# Side-chain changes in a nanobody against a Mesorhizobium PepSY domain-containing protein

Target, a PepSY domain-containing protein from Mesorhizobium: MVRYHVDELYGEEVVASVDTDAYDALGAVEAVTGKVAYPRAVQQQQHWFRVIDEDGSIYEFNLDENLQVVDFAK

Starting nanobody, numbered sequentially along the chain: EVQLLESGGGLVQPGGSLRLSCAASGRIDGIIRRAWFRQAPGKERELVSEIFLLGGTNYADSVKGRFTISRDNSKNTLYLQMNSLKPEDTAVYYCNASVFEGGDLGTYWGQGTLVTVSS

This is the structural model for those sequences.
């Protein structure tokens, strides 16, 4: 797992931030929110997330409004 | 469809404390933000405090240091601890939730609970 910095944004304002360990940026946002996420492609949505890895790479996500991540650990 | 129910309002003397609660029920999985608003007689409804999905908080300047927003996700309940109350805090306090519906943010409101701060 790798450390990620996850920003929660409302419009252009960062309203919360957390750090987490995950296997990838998508996994980071899903771990901290408990919701299914997908890459941000629609800039009309006001609620979105920005994930920053240790190299400074930036990944942007929206949440799927109707789905939650369930724990698949066996 | 989210239902919000406030409680904890009442009459209190200046310098006193109250704790407001807001229980959420219904389709609560879509809630991404919860807030307290208030409306004093003859004034517009104003934001008091808010808490976001990842736990970030904001407060109106007039309540900073006196009011604390918190939540208990296991009970789906939002709280507002109000300390050092002043007559200017007299208002109906409303619980508010922001919810994704159909790709847009929607909002739900509670019925309100009256807080009166008076000698």
């Amino acid at each position: 797992m790798v450390r990620y910095h996850v920003d929660e944004l409302y419009g252009e304002e960062v309203v919360a931030s957390v750090d987490t360990d995950a296997y990838d940026a998508l996994g980071a946002v899903e771990a901290v929110t408990g919701k299914v996420a997908y890459p941000r492609a629609v800039q009309q949505q006001q609620h979105w997330f920005r994930v920053i890895d240790e190299d400074g790479s930036i990944y942007e996500f929206n949440l799927d409004e109707n789905l939650q991540v369930v724990d698949f650990a066996k | 469809e989210v239902q919000l129910l406030e409680s904890g309002g009442g009459l209190v003397q200046p310098g006193g404390s109250l704790r407001l609660s807001c229980a959420a029920s219904g389709r609560i999985d879509g809630i991404i933000r919860r807030a307290w608003f208030r409306q004093a007689p003859g004034k517009e409804r104003e934001l008091v405090s808010e808490i976001f999905l990842l736990g970030g908080t904001n407060y109106a300047d007039s309540v900073k240091g006196r009011f604390t927003i918190s939540r208990d996700n296991s009970k789906n309940t939002l709280y507002l601890q109000m300390n050092s109350l002043k007559p200017e805090d007299t208002a109906v306090y409303y619980c508010n939730a922001s919810v994704f519906e159909g790709g847009d943010l929607g909002t739900y409101w509670g019925q309100g609970t009256l807080v009166t701060v008076s000698s």

All structures and binding effects described here were predicted, not measured.

## CDR2 and its neighbors

Round 1 tried Leu53→Tyr/Leu54→Val. Both leucines hydrogen-bonded to target Glu8 through their backbones. Leu53 also lay against target Thr33 and Lys35, and Leu54 against target Glu8, Val32, Thr33 and Phe49. After these changes, predicted affinity was far lower. No reliable binding pose emerged, so any explanation is inference: valine may have been too short, or tyrosine too bulky.

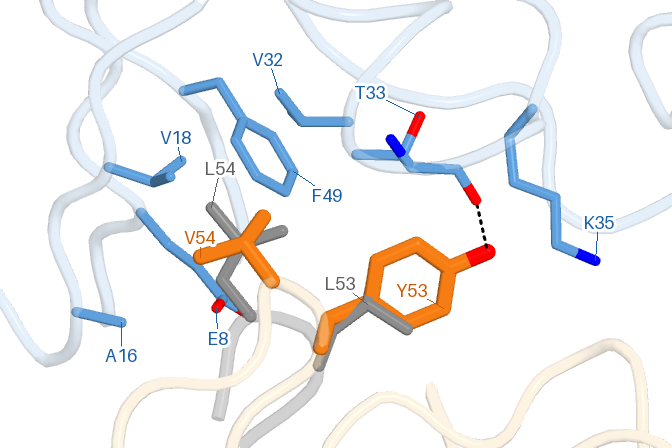
Leu53→Tyr/Leu54→Val near target Glu8, Thr33 and Phe49, with old side chains gray, new ones orange and target residues blue. Here and below, any dashes link polar atoms that lie close in one sampled model; only those that persist from model to model count as bonds in the text.

Round 2 returned to the start for Leu53→Ile/Gly56→Leu. Gly56 had only grazed target Val15 and Ala16. Carrying this pair, the binder formed a much weaker predicted interaction than the parent. Its placement was uncertain, perhaps because leucine needed room that glycine had left free.

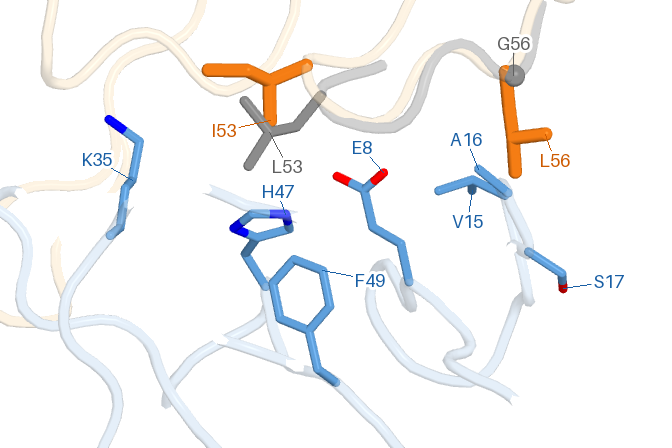
Leu53→Ile/Gly56→Leu overlaid on the parent's pose, near target Val15, Ala16 and Phe49.

Round 3 combined Arg27→Asn/Leu54→Ile/Gly56→Ala, including a CDR1 arginine that brushed target Asn66. If I had to sum up the prediction, it would be "much worse", with no dependable pose. Isoleucine branches closer to the backbone than leucine and may have fitted the patch around target Val32 poorly.

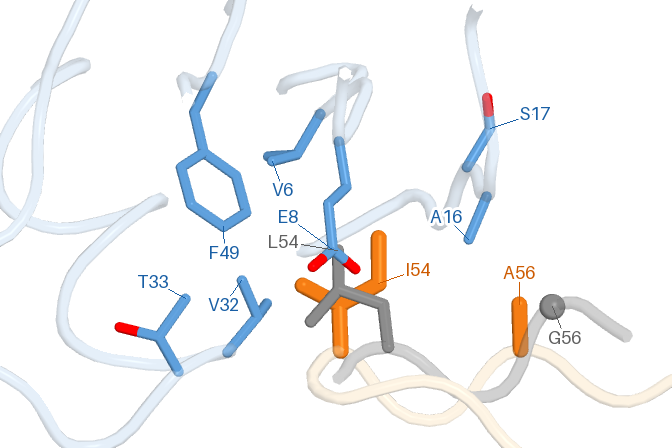
Leu54→Ile/Gly56→Ala near target Ala16, Val32 and Phe49.

Round 4 made Phe52→Met/Gly103→Pro/Asp104→Gln. Phe52 rested on target Val15, while in CDR3 Gly103 skimmed target Gln45 and Asp104 had no steady partner. Following these changes, modelled binding was sharply reduced and the pose became unclear. Losing a flat ring or stiffening CDR3 with proline could each explain it.

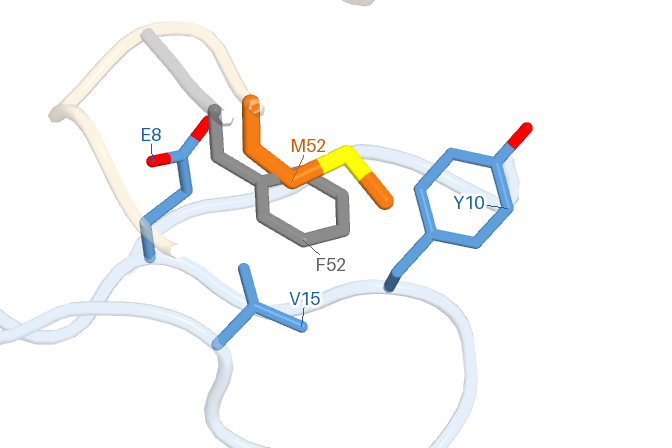
Phe52→Met near target Glu8, Tyr10 and Val15.

Round 5 tested Asp29→Gly/Leu53→Met/Leu54→Gly. Besides the two leucines, this replaced an aspartate that touched target Gln68 and bonded to target Lys35 through its backbone. Swapping these in left a far weaker predicted binder without a settled position. Glycine at 54 offered no side chain to cover the target's hydrophobic patch, a plausible cost.

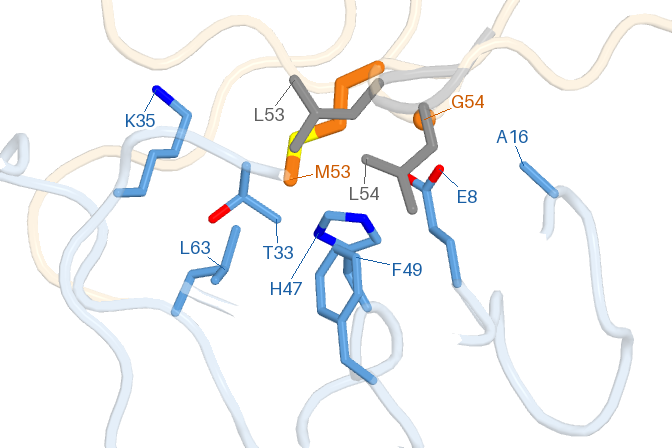
Leu53→Met/Leu54→Gly overlaid on the parent's pose, near target Glu8, Thr33 and Phe49.

Round 6 paired Gly30→Arg/Leu54→Lys, with Gly30 lying just within reach of target Glu65. Our model estimated that this greatly diminished binding, and it could not place the binder reliably. Despite the nearby target glutamates, putting a charge against target Val32 and Phe49 was probably costly.

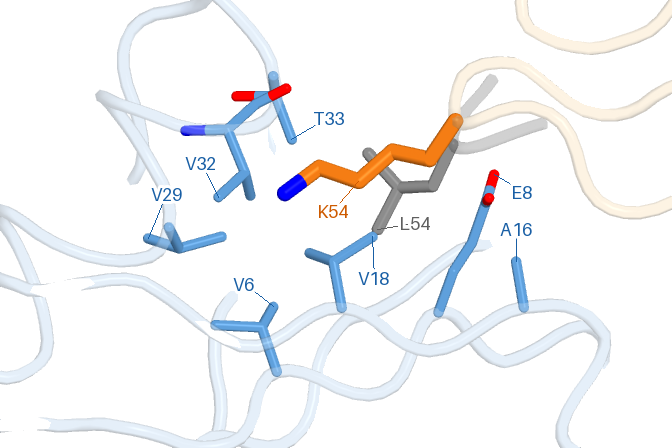
Leu54→Lys overlaid on the parent's pose, near target Glu8, Val32 and Thr33.

## CDR1 and CDR2 around the target's aromatic residues

Round 7, still from the starting design, tried Asp29→Glu/Ile32→Phe/Leu53→Val. Ile32 had rested against target His47, and Leu53 against target Thr33 and Lys35. After these changes, predicted affinity was higher, and this design became the parent.

Phe32 reached target Tyr10 as well as His47. Val53 kept the backbone bond to target Glu8 and now met target Thr33, His47 and Phe49. Glu29 kept its bond to target Lys35 but left Gln68. Better packing against the target's rings seemed the likely benefit, although no single change could be credited.

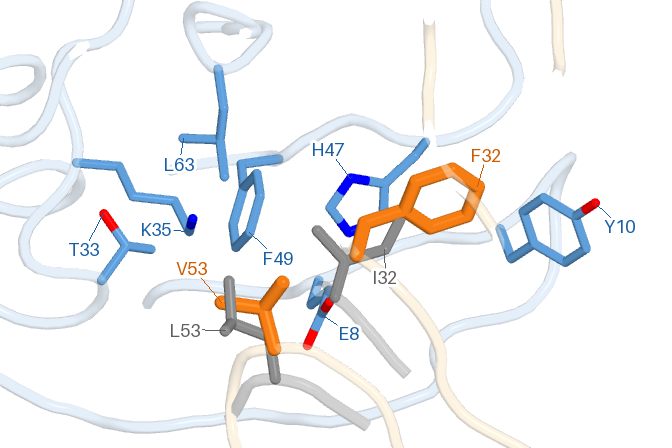
Ile32→Phe/Leu53→Val near target Tyr10, Thr33, His47 and Phe49.

Round 8 made Leu54→Asn/Phe100→Lys. In the new parent, Leu54 also touched target Ala16, and Phe100 lay against target Gln45, His47 and Glu65. Carrying both changes, the binder had a far weaker predicted interaction and no trustworthy pose. Two hydrophobic side chains had become polar, which likely sacrificed packing at both sites.

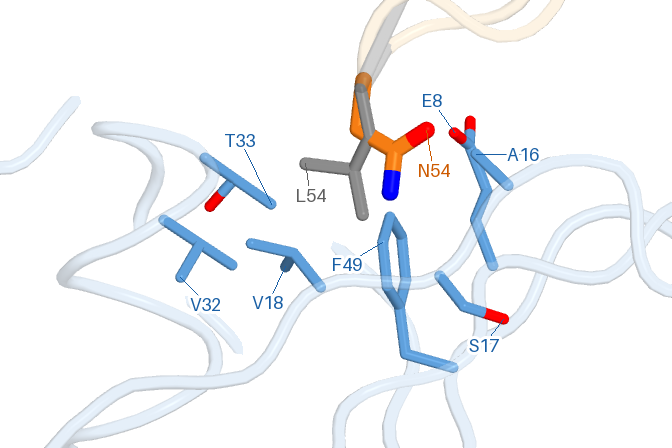
Leu54→Asn overlaid on the parent's pose, near target Ala16, Val32 and Phe49.

Round 9 tested Arg27→Lys/Phe52→Leu. Arg27 now hydrogen-bonded to target Asn66, and Phe52 contacted target Tyr10 and Val15. The short verdict on predicted binding was "much worse", with the pose unresolved. Charge and hydrophobic character were preserved, suggesting that the ring's shape or arginine's bonding geometry mattered.

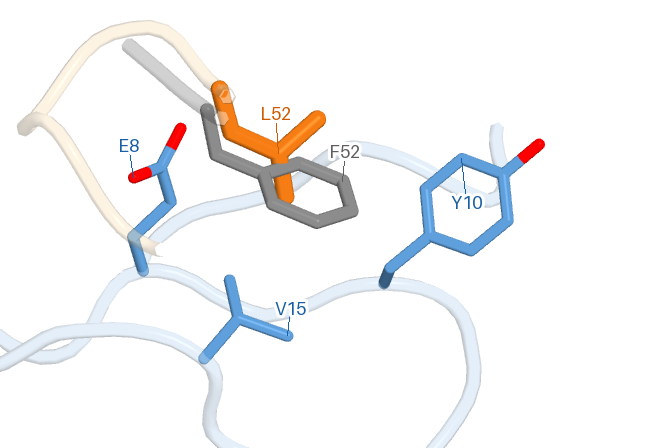
Phe52→Leu near target Glu8, Tyr10 and Val15.

Round 10 changed the same two residues and the leucine beside target Phe49, with Arg27→Thr/Phe52→Trp/Leu54→Tyr. Following this, computed binding was heavily reduced, and no clear pose formed. Two larger rings may have overcrowded CDR2.

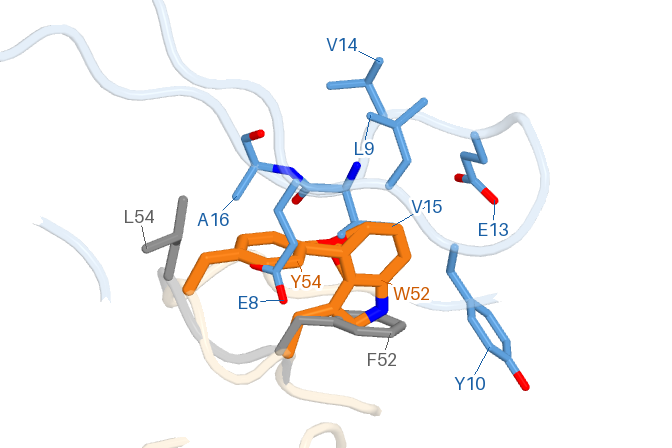
Phe52→Trp/Leu54→Tyr overlaid on the parent's pose, near target Glu8, Tyr10 and Val15.

## CDR3 and CDR1 near target His47

Round 11 tried Glu29→Ser/Phe100→Tyr. Glu29 offered a backbone bond to target Lys35, and Phe100 lay against target Gln45, His47 and Glu65. Swapping in this pair gave a stronger predicted binder, which became the parent.

Tyr100 kept those contacts and added hydrogen bonds to the backbone of target Gln46 and His47, presumably through its hydroxyl. Ser29 retained its bond and touched target Asn66, while Val53 gained target Leu63. A ring that also hydrogen-bonds was an appealing explanation, but serine may have contributed too.

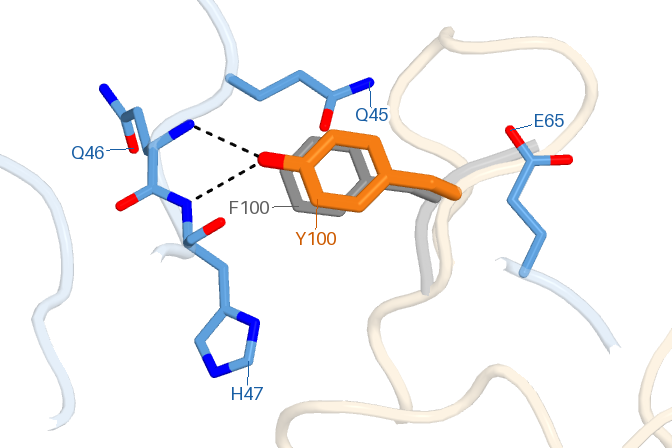
Phe100→Tyr near target Gln45, Gln46, His47 and Glu65.

Round 12 made Phe32→Ile/Tyr100→Ile, replacing two rings that touched target His47. Our model estimated that this diminished binding. Ile32 kept target His47 but lost Tyr10, and Ile100 kept only target Glu65. Binder Gly103 also lost its backbone bond to that glutamate. New contacts from binder Leu105 to target Tyr10 and Gln46 apparently could not compensate, suggesting that hydrophobicity alone was insufficient.

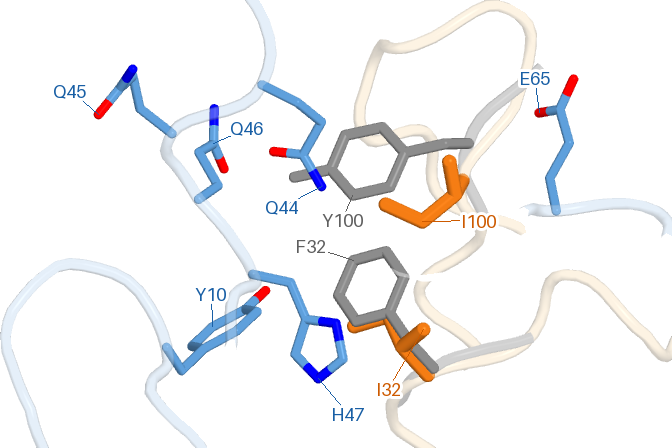
Phe32→Ile/Tyr100→Ile near target Tyr10, Gln46, His47 and Glu65.

## The loops facing target Tyr10, Lys35 and Glu65

Round 13 went back to the round 11 parent for Ser29→Tyr/Phe52→Ile/Glu101→Lys. Ser29 met target Lys35 and Asn66, Phe52 met target Tyr10 and Val15, and Glu101 only brushed target Glu65. After these changes, predicted affinity was far lower, with no credible pose. Any attraction between lysine and target Glu65 may have been outweighed by bulk at 29 or the missing ring at 52.

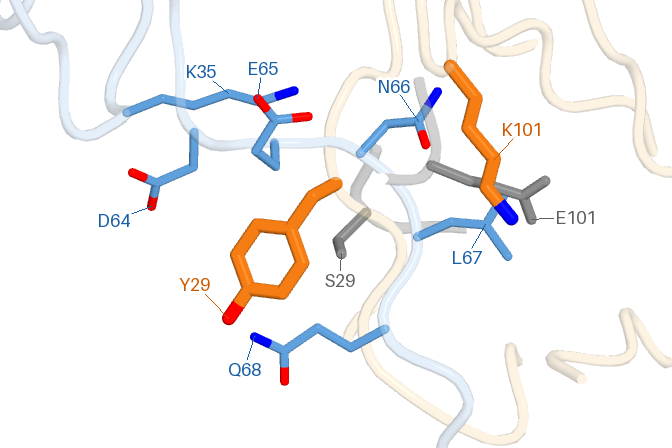
Ser29→Tyr/Glu101→Lys near target Lys35, Glu65 and Asn66.

Round 14 combined Gly30→Val/Phe32→Pro/Gly56→Asn. Gly30 shared a backbone-to-backbone hydrogen bond with target Glu65, Phe32 spanned target Tyr10 and His47, and Gly56 grazed target Val15 and Ala16. Carrying all three, the binder's modelled interaction was much weaker and its position doubtful. Valine and proline both restrict the backbone and could have distorted CDR1.

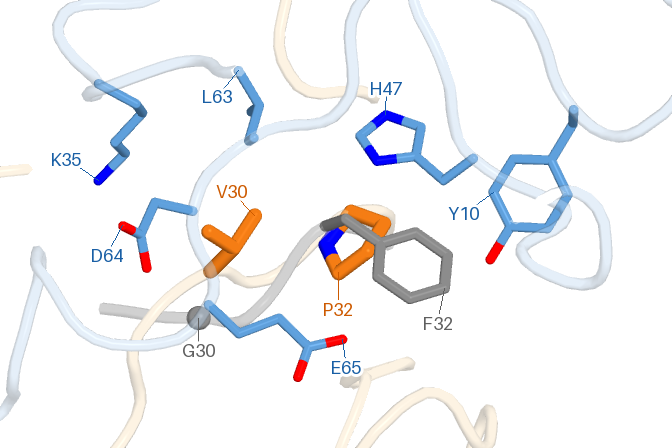
Gly30→Val/Phe32→Pro near target Tyr10, His47 and Glu65.

Round 15 tested Phe32→Asn/Phe52→Tyr, changing both phenylalanines that contacted target Tyr10. I would sum up the prediction as "far worse". No firm pose remained; asparagine probably lost hydrophobic contact, while the hydroxyl's effect at 52 could not be separated out.

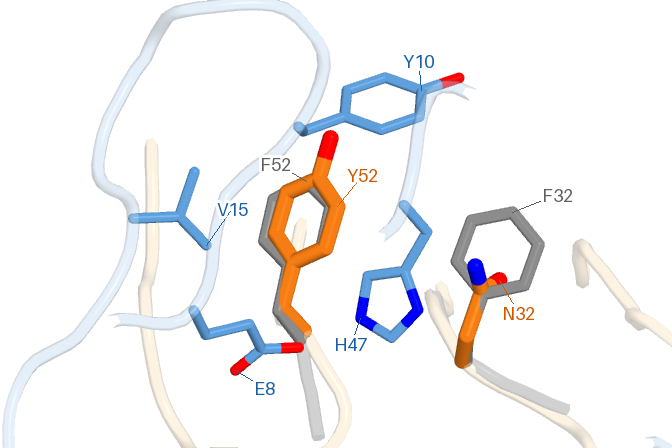
Phe32→Asn/Phe52→Tyr overlaid on the parent's pose, near target Tyr10, Val15 and His47.

Round 16 made Gly30→Ala/Phe32→Ser, at the backbone link to target Glu65 and the ring beside target His47. Following this, predicted binding was greatly reduced, leaving the pose uncertain. Serine was likely too small to bridge target Tyr10 and His47, and alanine may have strained the loop.

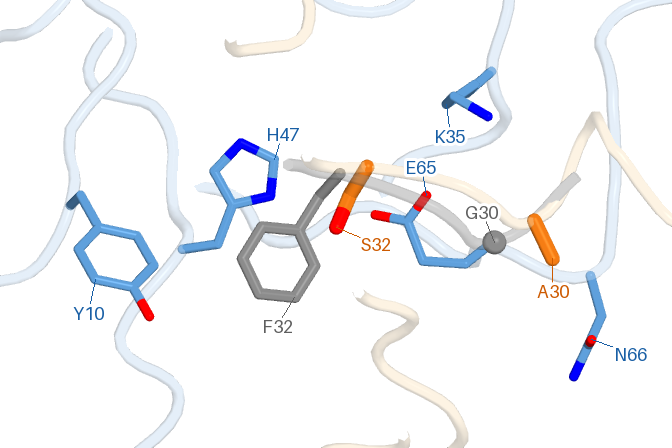
Gly30→Ala/Phe32→Ser near target Tyr10, His47 and Glu65.

Round 17 tried Ser29→Gln/Arg33→Asp. Ser29 sat by target Asn66, and Arg33 leaned on target Tyr10. Swapping these in left a much weaker predicted binder that could not be placed with confidence. Since the similarly sized glutamate had been accommodated at 29, I suspected the short, negative Asp33 facing an acidic target.

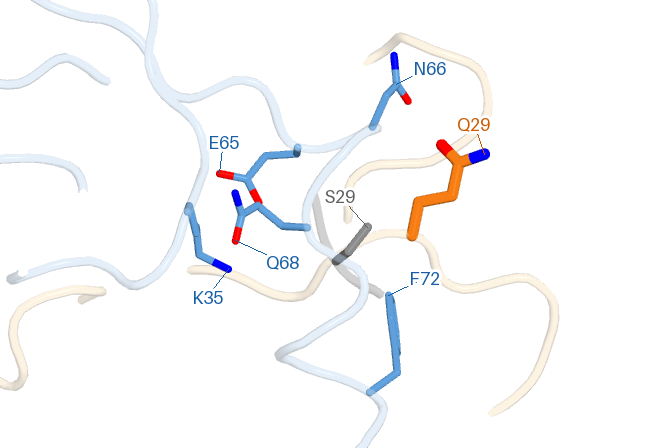
Ser29→Gln near target Lys35, Asn66 and Gln68.

Round 18 paired Phe52→Leu/Tyr100→Arg, removing the ring on target Tyr10 and Val15 and the one bonded to the target's Gln46 and His47 backbone. Our model estimated that binding was severely diminished, with no convincing pose. Arginine's charge apparently could not offset losing two rings.

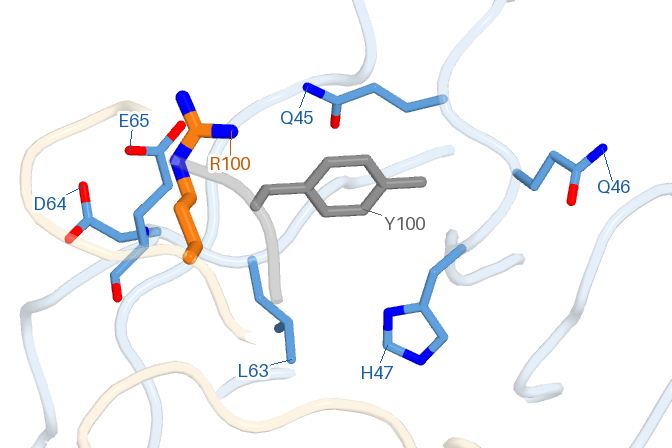
Tyr100→Arg overlaid on the parent's pose, near target Gln46, His47 and Glu65.

## What the target wants from a binder

The round 11 design was best overall, with a confidently modelled interface and far stronger predicted binding than the start. It carried Asp29→Ser/Ile32→Phe/Leu53→Val/Phe100→Tyr.

Its sequence: EVQLLESGGGLVQPGGSLRLSCAASGRISGIFRRAWFRQAPGKERELVSEIFVLGGTNYADSVKGRFTISRDNSKNTLYLQMNSLKPEDTAVYYCNASVYEGGDLGTYWGQGTLVTVSS

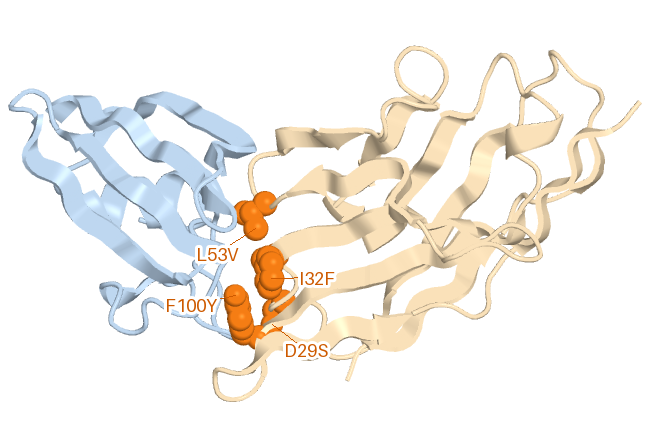
The final complex, with the target pale blue, the binder pale orange and side chains that differ from the start as orange spheres.

The predictions favored rings at three binder positions: Phe32 against target Tyr10 and His47, Phe52 against target Tyr10 and Val15, and Tyr100 bonding to the target's Gln46 and His47 backbone. They also favored aliphatic Val53 and Leu54 on the patch around target Thr33 and Phe49, with Arg33 retained beside target Tyr10.

Binder backbone supplied much of the hydrogen bonding: Ser29 and Ile31 to target Lys35, Val53 and Leu54 to target Glu8, and Gly30, Gly102 and Gly103 to target Glu65. Small residues at 29, 30 and 103 probably suited those close approaches.

The predictions argued against replacing Phe52 or Leu54, enlarging Gly30 or Gly56, and trading hydrophobic contacts for positive charge. Every round made several changes, so these preferences are inferences from combinations.